# A minibinder against a Flavobacteriales transcription elongation factor

A phenylalanine, its flat nonpolar ring next to a charged arginine, marked the helical side of the site on this target, a transcription elongation factor from Flavobacteriales. Loops and strands formed the other side.

Target sequence: MKRAEILLKIIEEQKKVIESLQQSVNQYKTESDMDEESTHDPEDFSHQTEAKDMQLRFEKTIKTAEQNLRFLENEKERSHEKIENGCLIETDKNFLFVGISVPIFKIEDKEVISFSEEAPVFENIRGKKVGEQVKIRDVSFVIQSFS

Starting minibinder, 91 residues: SSEVDEVIEEIQKLKTKRLKVKVLYRLATKQMEKKETILKMLVKKIIRLIMSGKFEDKLEEIKKELAKAAIQTNFEEFKEDLKEIVKEELQ

This is the structural model for those sequences.
Amino acid sequence: MKRAEILLKIIEEQKKVIESLQQSVNQYKTESDMDEESTHDPEDFSHQTEAKDMQLRFEKTIKTAEQNLRFLENEKERSHEKIENGCLIETDKNFLFVGISVPIFKIEDKEVISFSEEAPVFENIRGKKVGEQVKIRDVSFVIQSFS
Amino acid sequence: SSEVDEVIEEIQKLKTKRLKVKVLYRLATKQMEKKETILKMLVKKIIRLIMSGKFEDKLEEIKKELAKAAIQTNFEEFKEDLKEIVKEELQ
Repeated sequence: MKRAEILLKIIEEQKKVIESLQQSVNQYKTESDMDEESTHDPEDFSHQTEAKDMQLRFEKTIKTAEQNLRFLENEKERSHEKIENGCLIETDKNFLFVGISVPIFKIEDKEVISFSEEAPVFENIRGKKVGEQVKIRDVSFVIQSFS
Repeated sequence: SSEVDEVIEEIQKLKTKRLKVKVLYRLATKQMEKKETILKMLVKKIIRLIMSGKFEDKLEEIKKELAKAAIQTNFEEFKEDLKEIVKEELQ
């Protein structure tokens, strides 16, 4: 129950990220097209190249974000009994989700903190078991379950 | 919070809005090479606030967002990237 609710909320946050990135791409695309039509100055060609570069970089970021969304959708059908990619960890003070990062949000007064295995914070929990204490920043908490 | 304060201080060292945006654009470009997206989105938000003149009005909100991001990301690397870019632009 908690895994399904939290995962759906993480999916919602990831969709907002994708939407925001698409808005950024659209803005750069619009600015590039308008500049090209308004002038033939060689220096304007240099600015068009920079805008196009940023558009392409955001498009690559969107592809990665869409891959992350597909990962989350597939995780709906999974569960985990240890700390690994896709695992939801409940503690006495928060929830931790391993796999991707979205902005922190709350479920029933507990923060949901998500991060990838590549984030430094993952090293604070790597290999830990239910019942063990972990510390992130200045906060200590006890692992209660995996799902 | 001390890491967040350092980031804010680095941005505020820059004398003009134009220089702040230039530095943050370079920082955003460097973040594009990384998988996580939270810091990318925060830098974009800060640039927008600076350009609209609302950065100082939203400073406490931005500090809170950076503090949350610091939990989830390699914030030390982000801070050092910013410091390096600022140093280069001020030379």

That ring, target Phe58, lay against Met32 on the binder's second helix. Binder helix 3 reached target Ser24, Ser101 and Val102, while helix 4 and the following loop met target Ile104, Ser114 and Pro120. All structures and binding effects here were computed, and only experiments could confirm them.

Each step made replacements in the binder and was compared with the parent, the best design up to that point.

## Helices 3 and 4 and the target's loops

Step 1 combined K40N, K68F and N74I, and amounted to a large downgrade in predicted binding. On helix 3, Asn40 grazed target Ser24 where lysine had grazed Thr61. Phe68, on helix 4, kept target Ile104 and added Glu111, and Ile74 stayed on target Pro120. The binder shifted, however, and its Tyr25 and Met32 left target Met54 and Arg57, respectively.

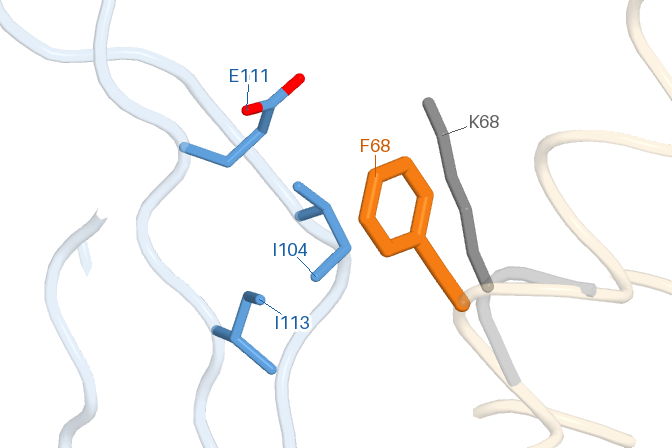
K68F, with the old side chain gray, the new one orange, and target Ile104, Glu111 and Ile113 blue. Here and below, any dashes link polar atoms that lie close in one sampled model; the text follows the consensus of the predictions, so the two can differ.

In step 2, the computed effect of K68T, Q72A and F75N on binding was strongly detrimental. No reliable placement emerged. The parent's Gln72 had hydrogen-bonded to the target backbone at Val102 and Ser114, which alanine's side chain cannot do. That was a plausible cause, though Lys68, on target Ile104, and the non-contacting Phe75 changed too.

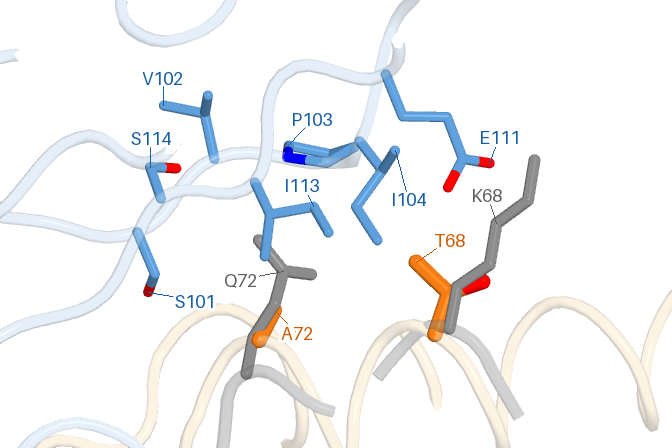
Q72A and K68T laid onto the parent's pose, with target Val102, Ile104 and Ser114.

Step 3, with K35G, I38L and M41L, was predicted to bind far more weakly than the parent. Glycine removed the salt bridge from a binder loop to target Glu118. Leu38 lay on target Pro103 instead of Ser101 and Val102, and the firmer contact of Leu41 with target Val17 and Ser20 apparently did not compensate.

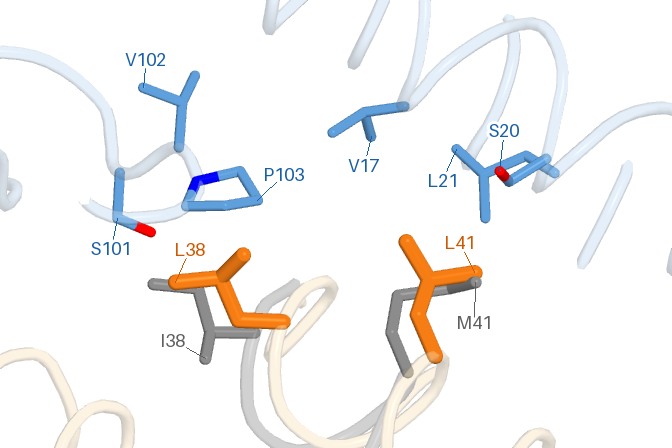
I38L and M41L with target Val17, Ser20, Ser101, Val102 and Pro103.

The modelled outcome of step 4, I38L with Q72N and N74L, was a heavy loss. Leu38 again moved to target Pro103. The shorter Asn72 kept the bonds to the target backbone but lost Ile104, and Leu74 traded target Pro120 for Glu118 and Ala119. Keeping those hydrogen bonds was seemingly not enough.

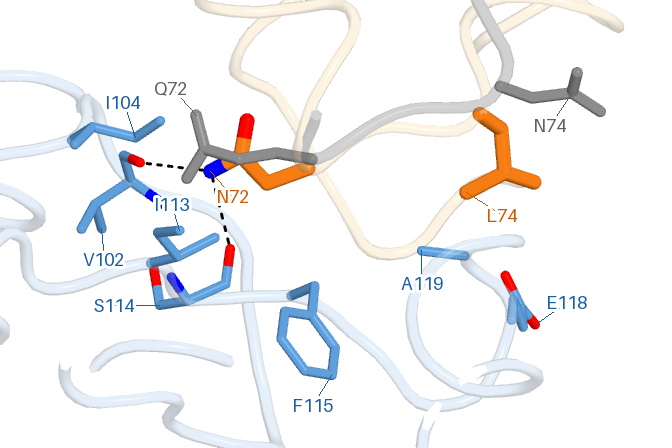
Q72N and N74L with target Val102, Ile104, Ser114, Glu118 and Ala119.

With I71Y alone in step 5, binding was expected to fall sharply. Ile71, on helix 4, had lightly touched target Ile104, Ile113, Val121, Ile136 and Arg137, and the variant had no dependable docking. This mostly nonpolar recess probably lacked room for tyrosine.

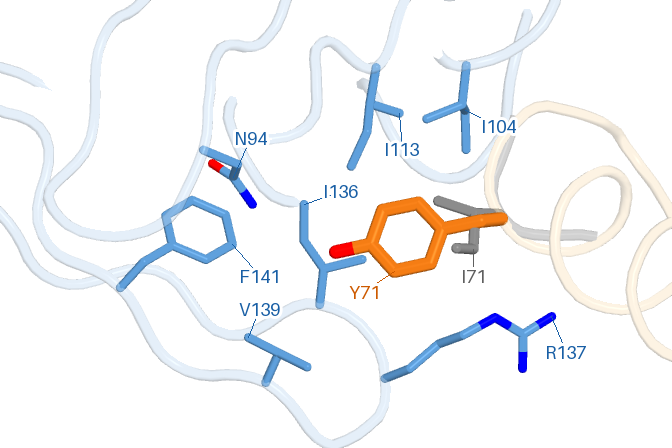
I71Y with target Ile104, Ile113, Ile136 and Arg137.

After N74V in step 6, the modelled interface was much less stable. Asn74 had rested on target Pro120, whereas the variant could not be placed with confidence. Asparagine adopts backbone angles that valine resists, so the binder loop's shape may have suffered.

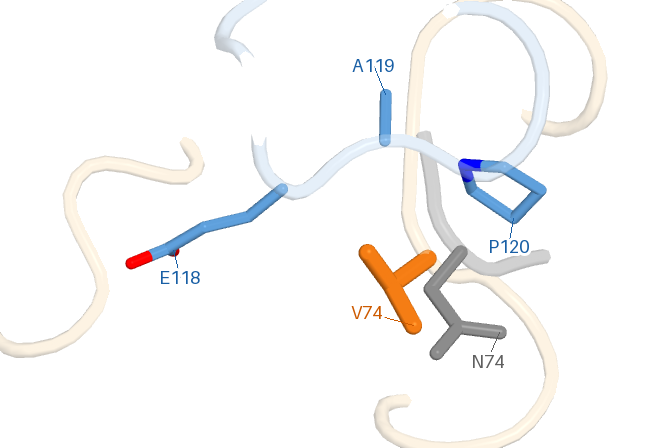
N74V with target Glu118, Ala119 and Pro120.

Step 7, T73Y in the same loop, counted as a major downgrade to predicted binding. Thr73 had brushed target Pro120, while tyrosine lay against target Ser101 and hydrogen-bonded to it. Binder Met32 lost target Phe58, but other packing appeared, so the contacts did not readily explain the result.

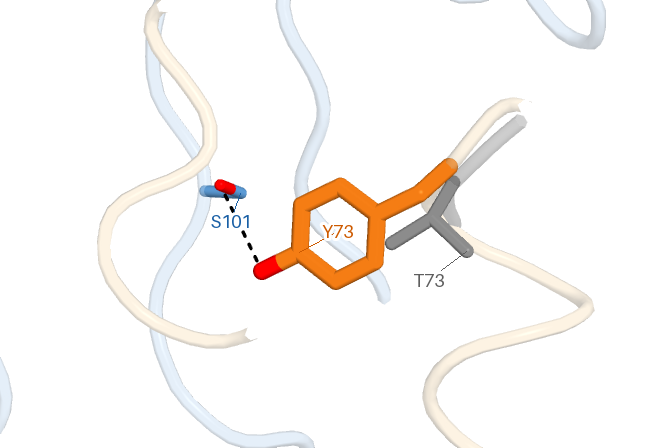
T73Y with target Ser101.

The predicted effect of E3F, K68L and N74R in step 8 was severely detrimental. The parent's residues had supplied a salt bridge to target Arg137 and packing on target Ile104 and Pro120. Without a trustworthy model of the new complex, their shares in the loss remained unknown.

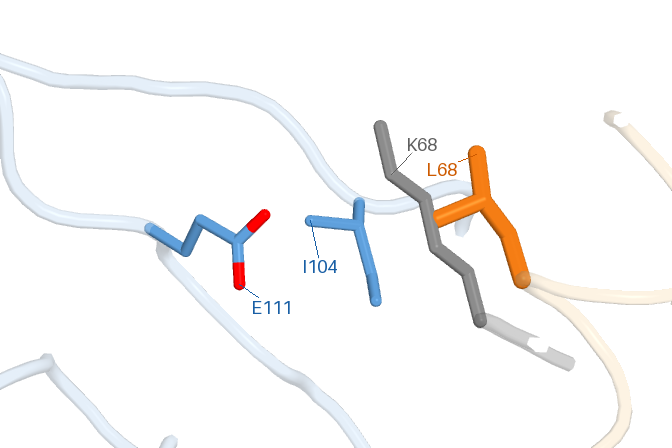
K68L with target Ile104 and Glu111.

## Helices 2 and 3 and the target's helical face

The step 9 variant, M41E with K68M and F75I, was expected to bind much more weakly than the parent. Met41 had skimmed target Ser20 and Leu21, and Glu41 brought a charge near nonpolar target Val17, possibly a poor match. Met68 lost target Ile104, position 75 stayed out of contact, and a shift drew binder Met32 off target Arg57 and Phe58.

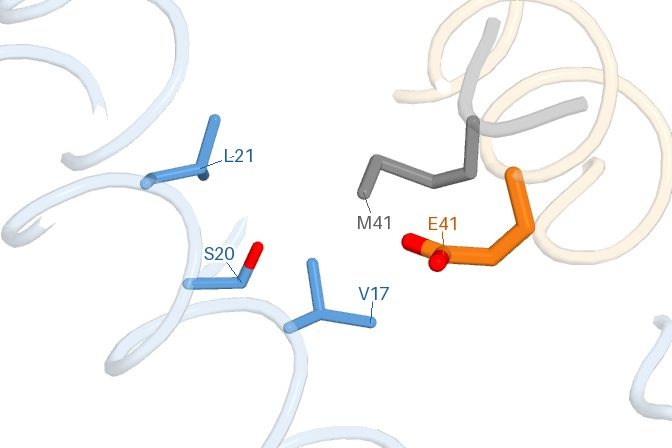
M41E with target Val17, Ser20 and Leu21.

For K40V in step 10, the computed outcome was a large gain. Lys40 had scarcely reached target Thr61, but valine packed against target Phe58. A compact hydrocarbon likely suited the ring better than a flexible, charged chain. Binder Tyr25 also gained target Tyr28, Ile38 gained target Pro103, and Glu33 paired with target Arg57. This variant replaced the starting design as parent.

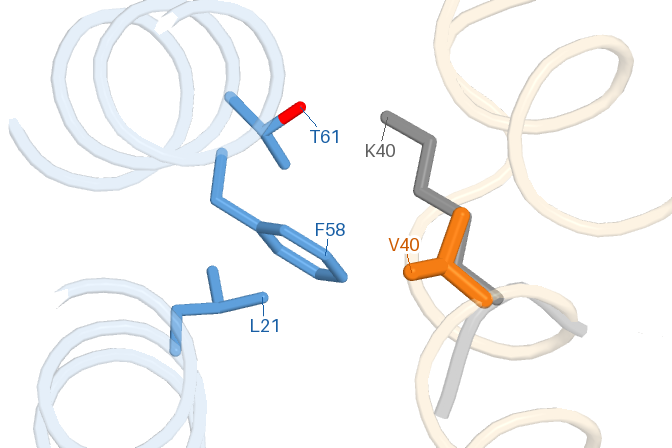
K40V with target Leu21, Phe58 and Thr61.

With M32F, I38N and A70Q in step 11, binding was expected to decrease. Phe32 left target Met54, Arg57 and Phe58 for a patch including Val17, Leu21 and Thr61. Asn38 added hydrogen bonds to target Ser101, but position 70 lost its backbone bond to target Arg137. In the shifted complex Val40 also lost target Phe58, perhaps part of the cost.

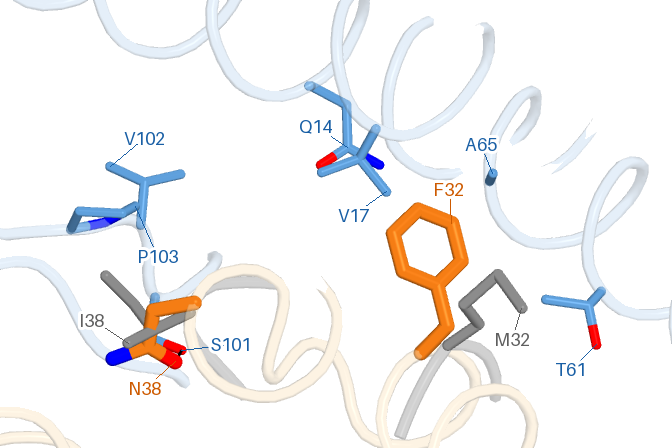
M32F and I38N, with the old binder laid onto the new pose, near target Val17, Thr61 and Ser101.

## The strands and the edges of the site

After Q72Y in step 12, the interface was predicted to be far less stable. Tyrosine packed against target Ile104 and Ile113 but gave up glutamine's bonds to the target backbone. The binder moved, and its Ile38 lost target Ser101 and Val102. A ring seemed a poor substitute for a well-placed amide.

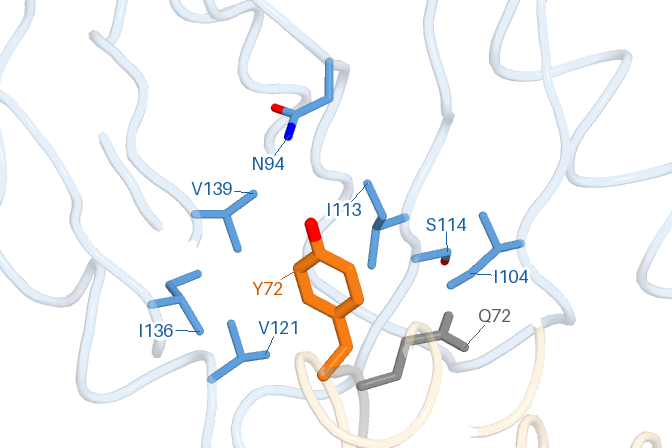
Q72Y with target Ile104, Ile113 and Ser114.

Step 13, Y25M with M32Y and I71D, represented a steep downgrade in computed binding. Met25 lacked tyrosine's hydrogen bond to target Tyr28, and Tyr32, like phenylalanine earlier, moved toward target Val17 and Thr61 as the binder shifted. Asp71 put a charge where isoleucine had faced the nonpolar recess, and it paired with target Arg137, which binder Glu3 released.

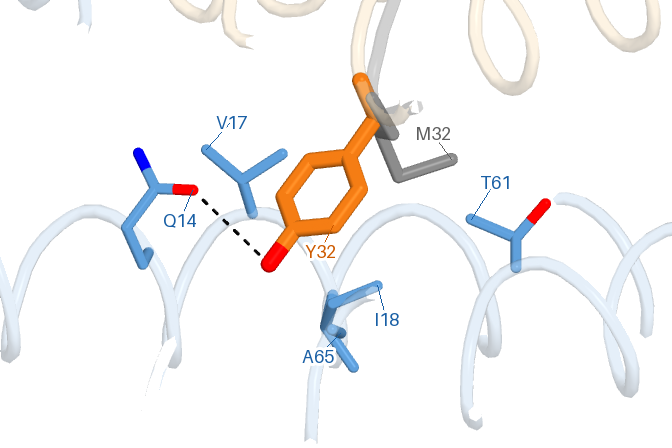
M32Y, with the old binder laid onto the new pose, near target Gln14, Val17 and Thr61.

In step 14, the modelled effect of E3L, R48F and K79V was roughly neutral, and the parent stayed. Leu3, on helix 1, dropped the salt bridge to target Arg137, and binder Ala70 lost its bond to that residue. Positions 48 and 79 had no lasting contact before or after. The bridge appeared dispensable.

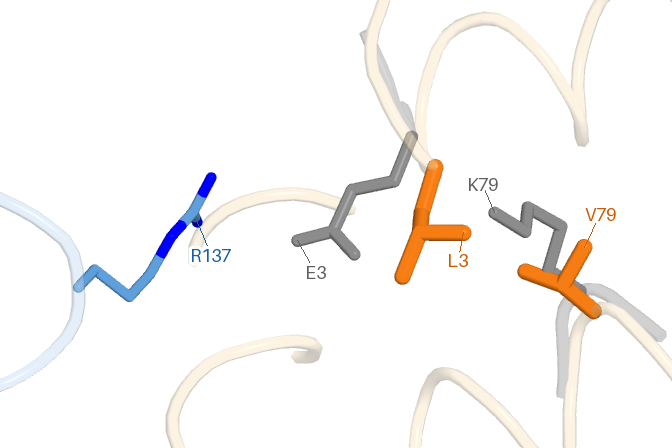
E3L and K79V with target Arg137.

## Around target Tyr28 and Arg57

The step 15 variant, T29K with I38V and K44D, was predicted to bind more strongly than the parent. Thr29, on helix 2, had simply rested on target Arg57. Lys29 formed salt bridges with target Glu50 and Asp53 and added packing on Met54, although it lay near the like charge of Arg57. Val38 kept isoleucine's partners. Asp44 retained target Ser24 and Phe58 while exchanging hydrogen bonds to Ser20 for one to Tyr28.

Binder Thr37 and Met41 also gained target Leu21 and Pro103, respectively. Better polar pairing may have helped, but no replacement was tested alone. All three were carried forward in the new parent.

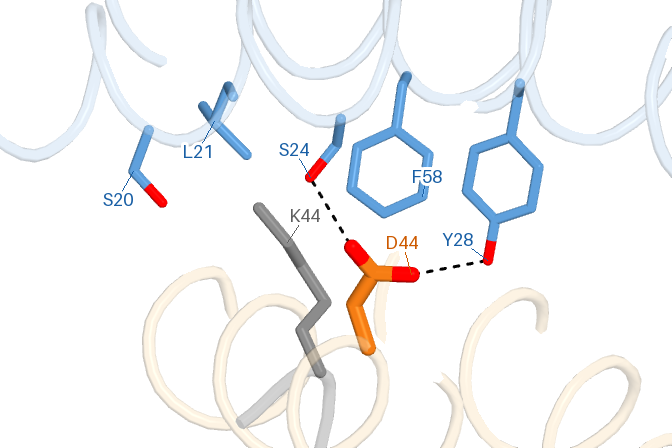
K44D with target Ser20, Ser24, Tyr28 and Phe58.

Against that parent, the computed outcome of K29D, I71V and N74E in step 16 was a loss. The binder docked differently, with Asp29 pairing with target Arg57 and Lys60 instead of the acidic patch. Val71 kept none of isoleucine's packing on target Ile104, Ile113 and Arg137, making only a backbone bond to the arginine. Glu74 remained on target Pro120. New salt bridges thus did not guarantee a better design.

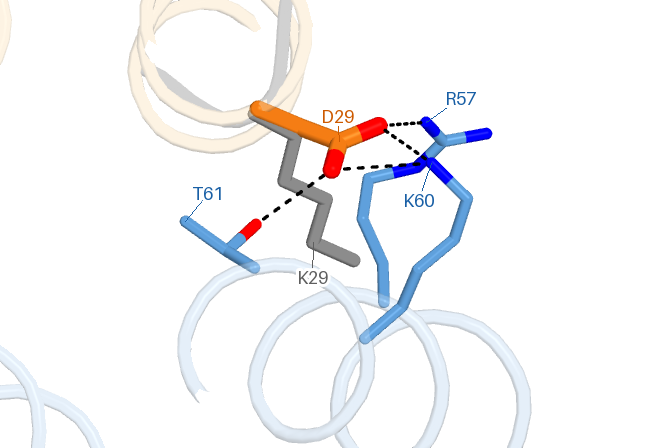
K29D, with the old binder laid onto the new pose, near target Arg57, Lys60 and Thr61.

With E3L, Y25T and R48Q in step 17, binding was expected to stay about level, and the parent was kept. Thr25 held target Glu50 and Met54 but lost Tyr28. Gln48 preserved a hydrogen bond to target Tyr28, without arginine's packing or its bridge to target Glu31. Leu3 again let go of target Arg137. The lost contacts seemed to matter little.

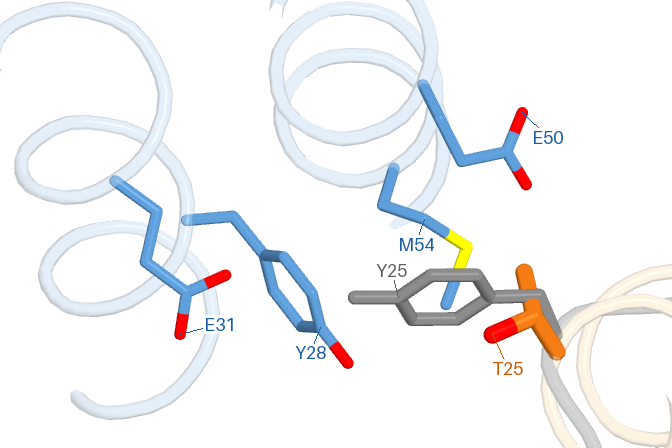
Y25T with target Tyr28, Glu31, Glu50 and Met54.

After E3I, V38I and E56G in step 18, the modelled interface was about as stable as before, and the parent stood. Ile38 covered target Ser101, Val102 and Pro103 as valine had. Ile3 lost target Arg137, and position 56 remained out of contact. Binder Met41 and Ile71 shed some packing without evident cost.

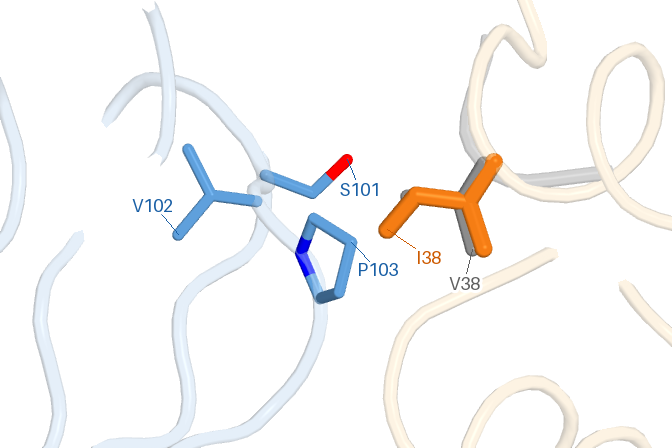
V38I with target Ser101, Val102 and Pro103.

## The interface as a whole

The best design was the step 15 variant, which carried T29K, I38V, K40V and K44D. It ranked far above the start, with a confidently predicted interface.

Its sequence: SSEVDEVIEEIQKLKTKRLKVKVLYRLAKKQMEKKETVLVMLVDKIIRLIMSGKFEDKLEEIKKELAKAAIQTNFEEFKEDLKEIVKEELQ

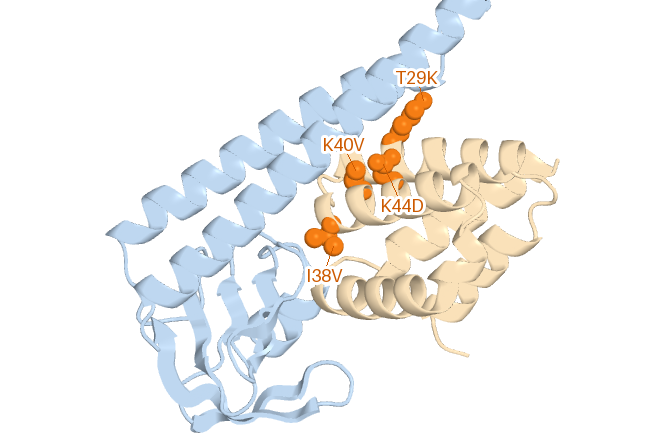
The whole final complex, with the target pale blue, the binder pale orange and side chains differing from the start as orange spheres.

On the helical face, the predictions favored a compact nonpolar side chain at binder position 40 against target Phe58, the only gain traced to a single replacement. They also favored, as a set, Lys29 toward target Glu50 and Asp53, Asp44 toward target Ser24 and Tyr28, and Val38 on the target's Ser101 to Pro103 loop, where isoleucine appeared equally suitable.

Across the site, the models preferred binder Gln72 for its amide and its reach to the target backbone, an aliphatic Ile71 beside target Ile104 and Ile113, and the small polar Thr73 and Asn74 in the loop near target Pro120. Binder positions 3, 25 and 48 tolerated some change.

The predictions argued most clearly against tyrosine at binder positions 71 to 73 and valine at 74. Aromatic rings at 32, leucine at 38 and replacements of Lys68 also looked best avoided, though these were seen only alongside other changes.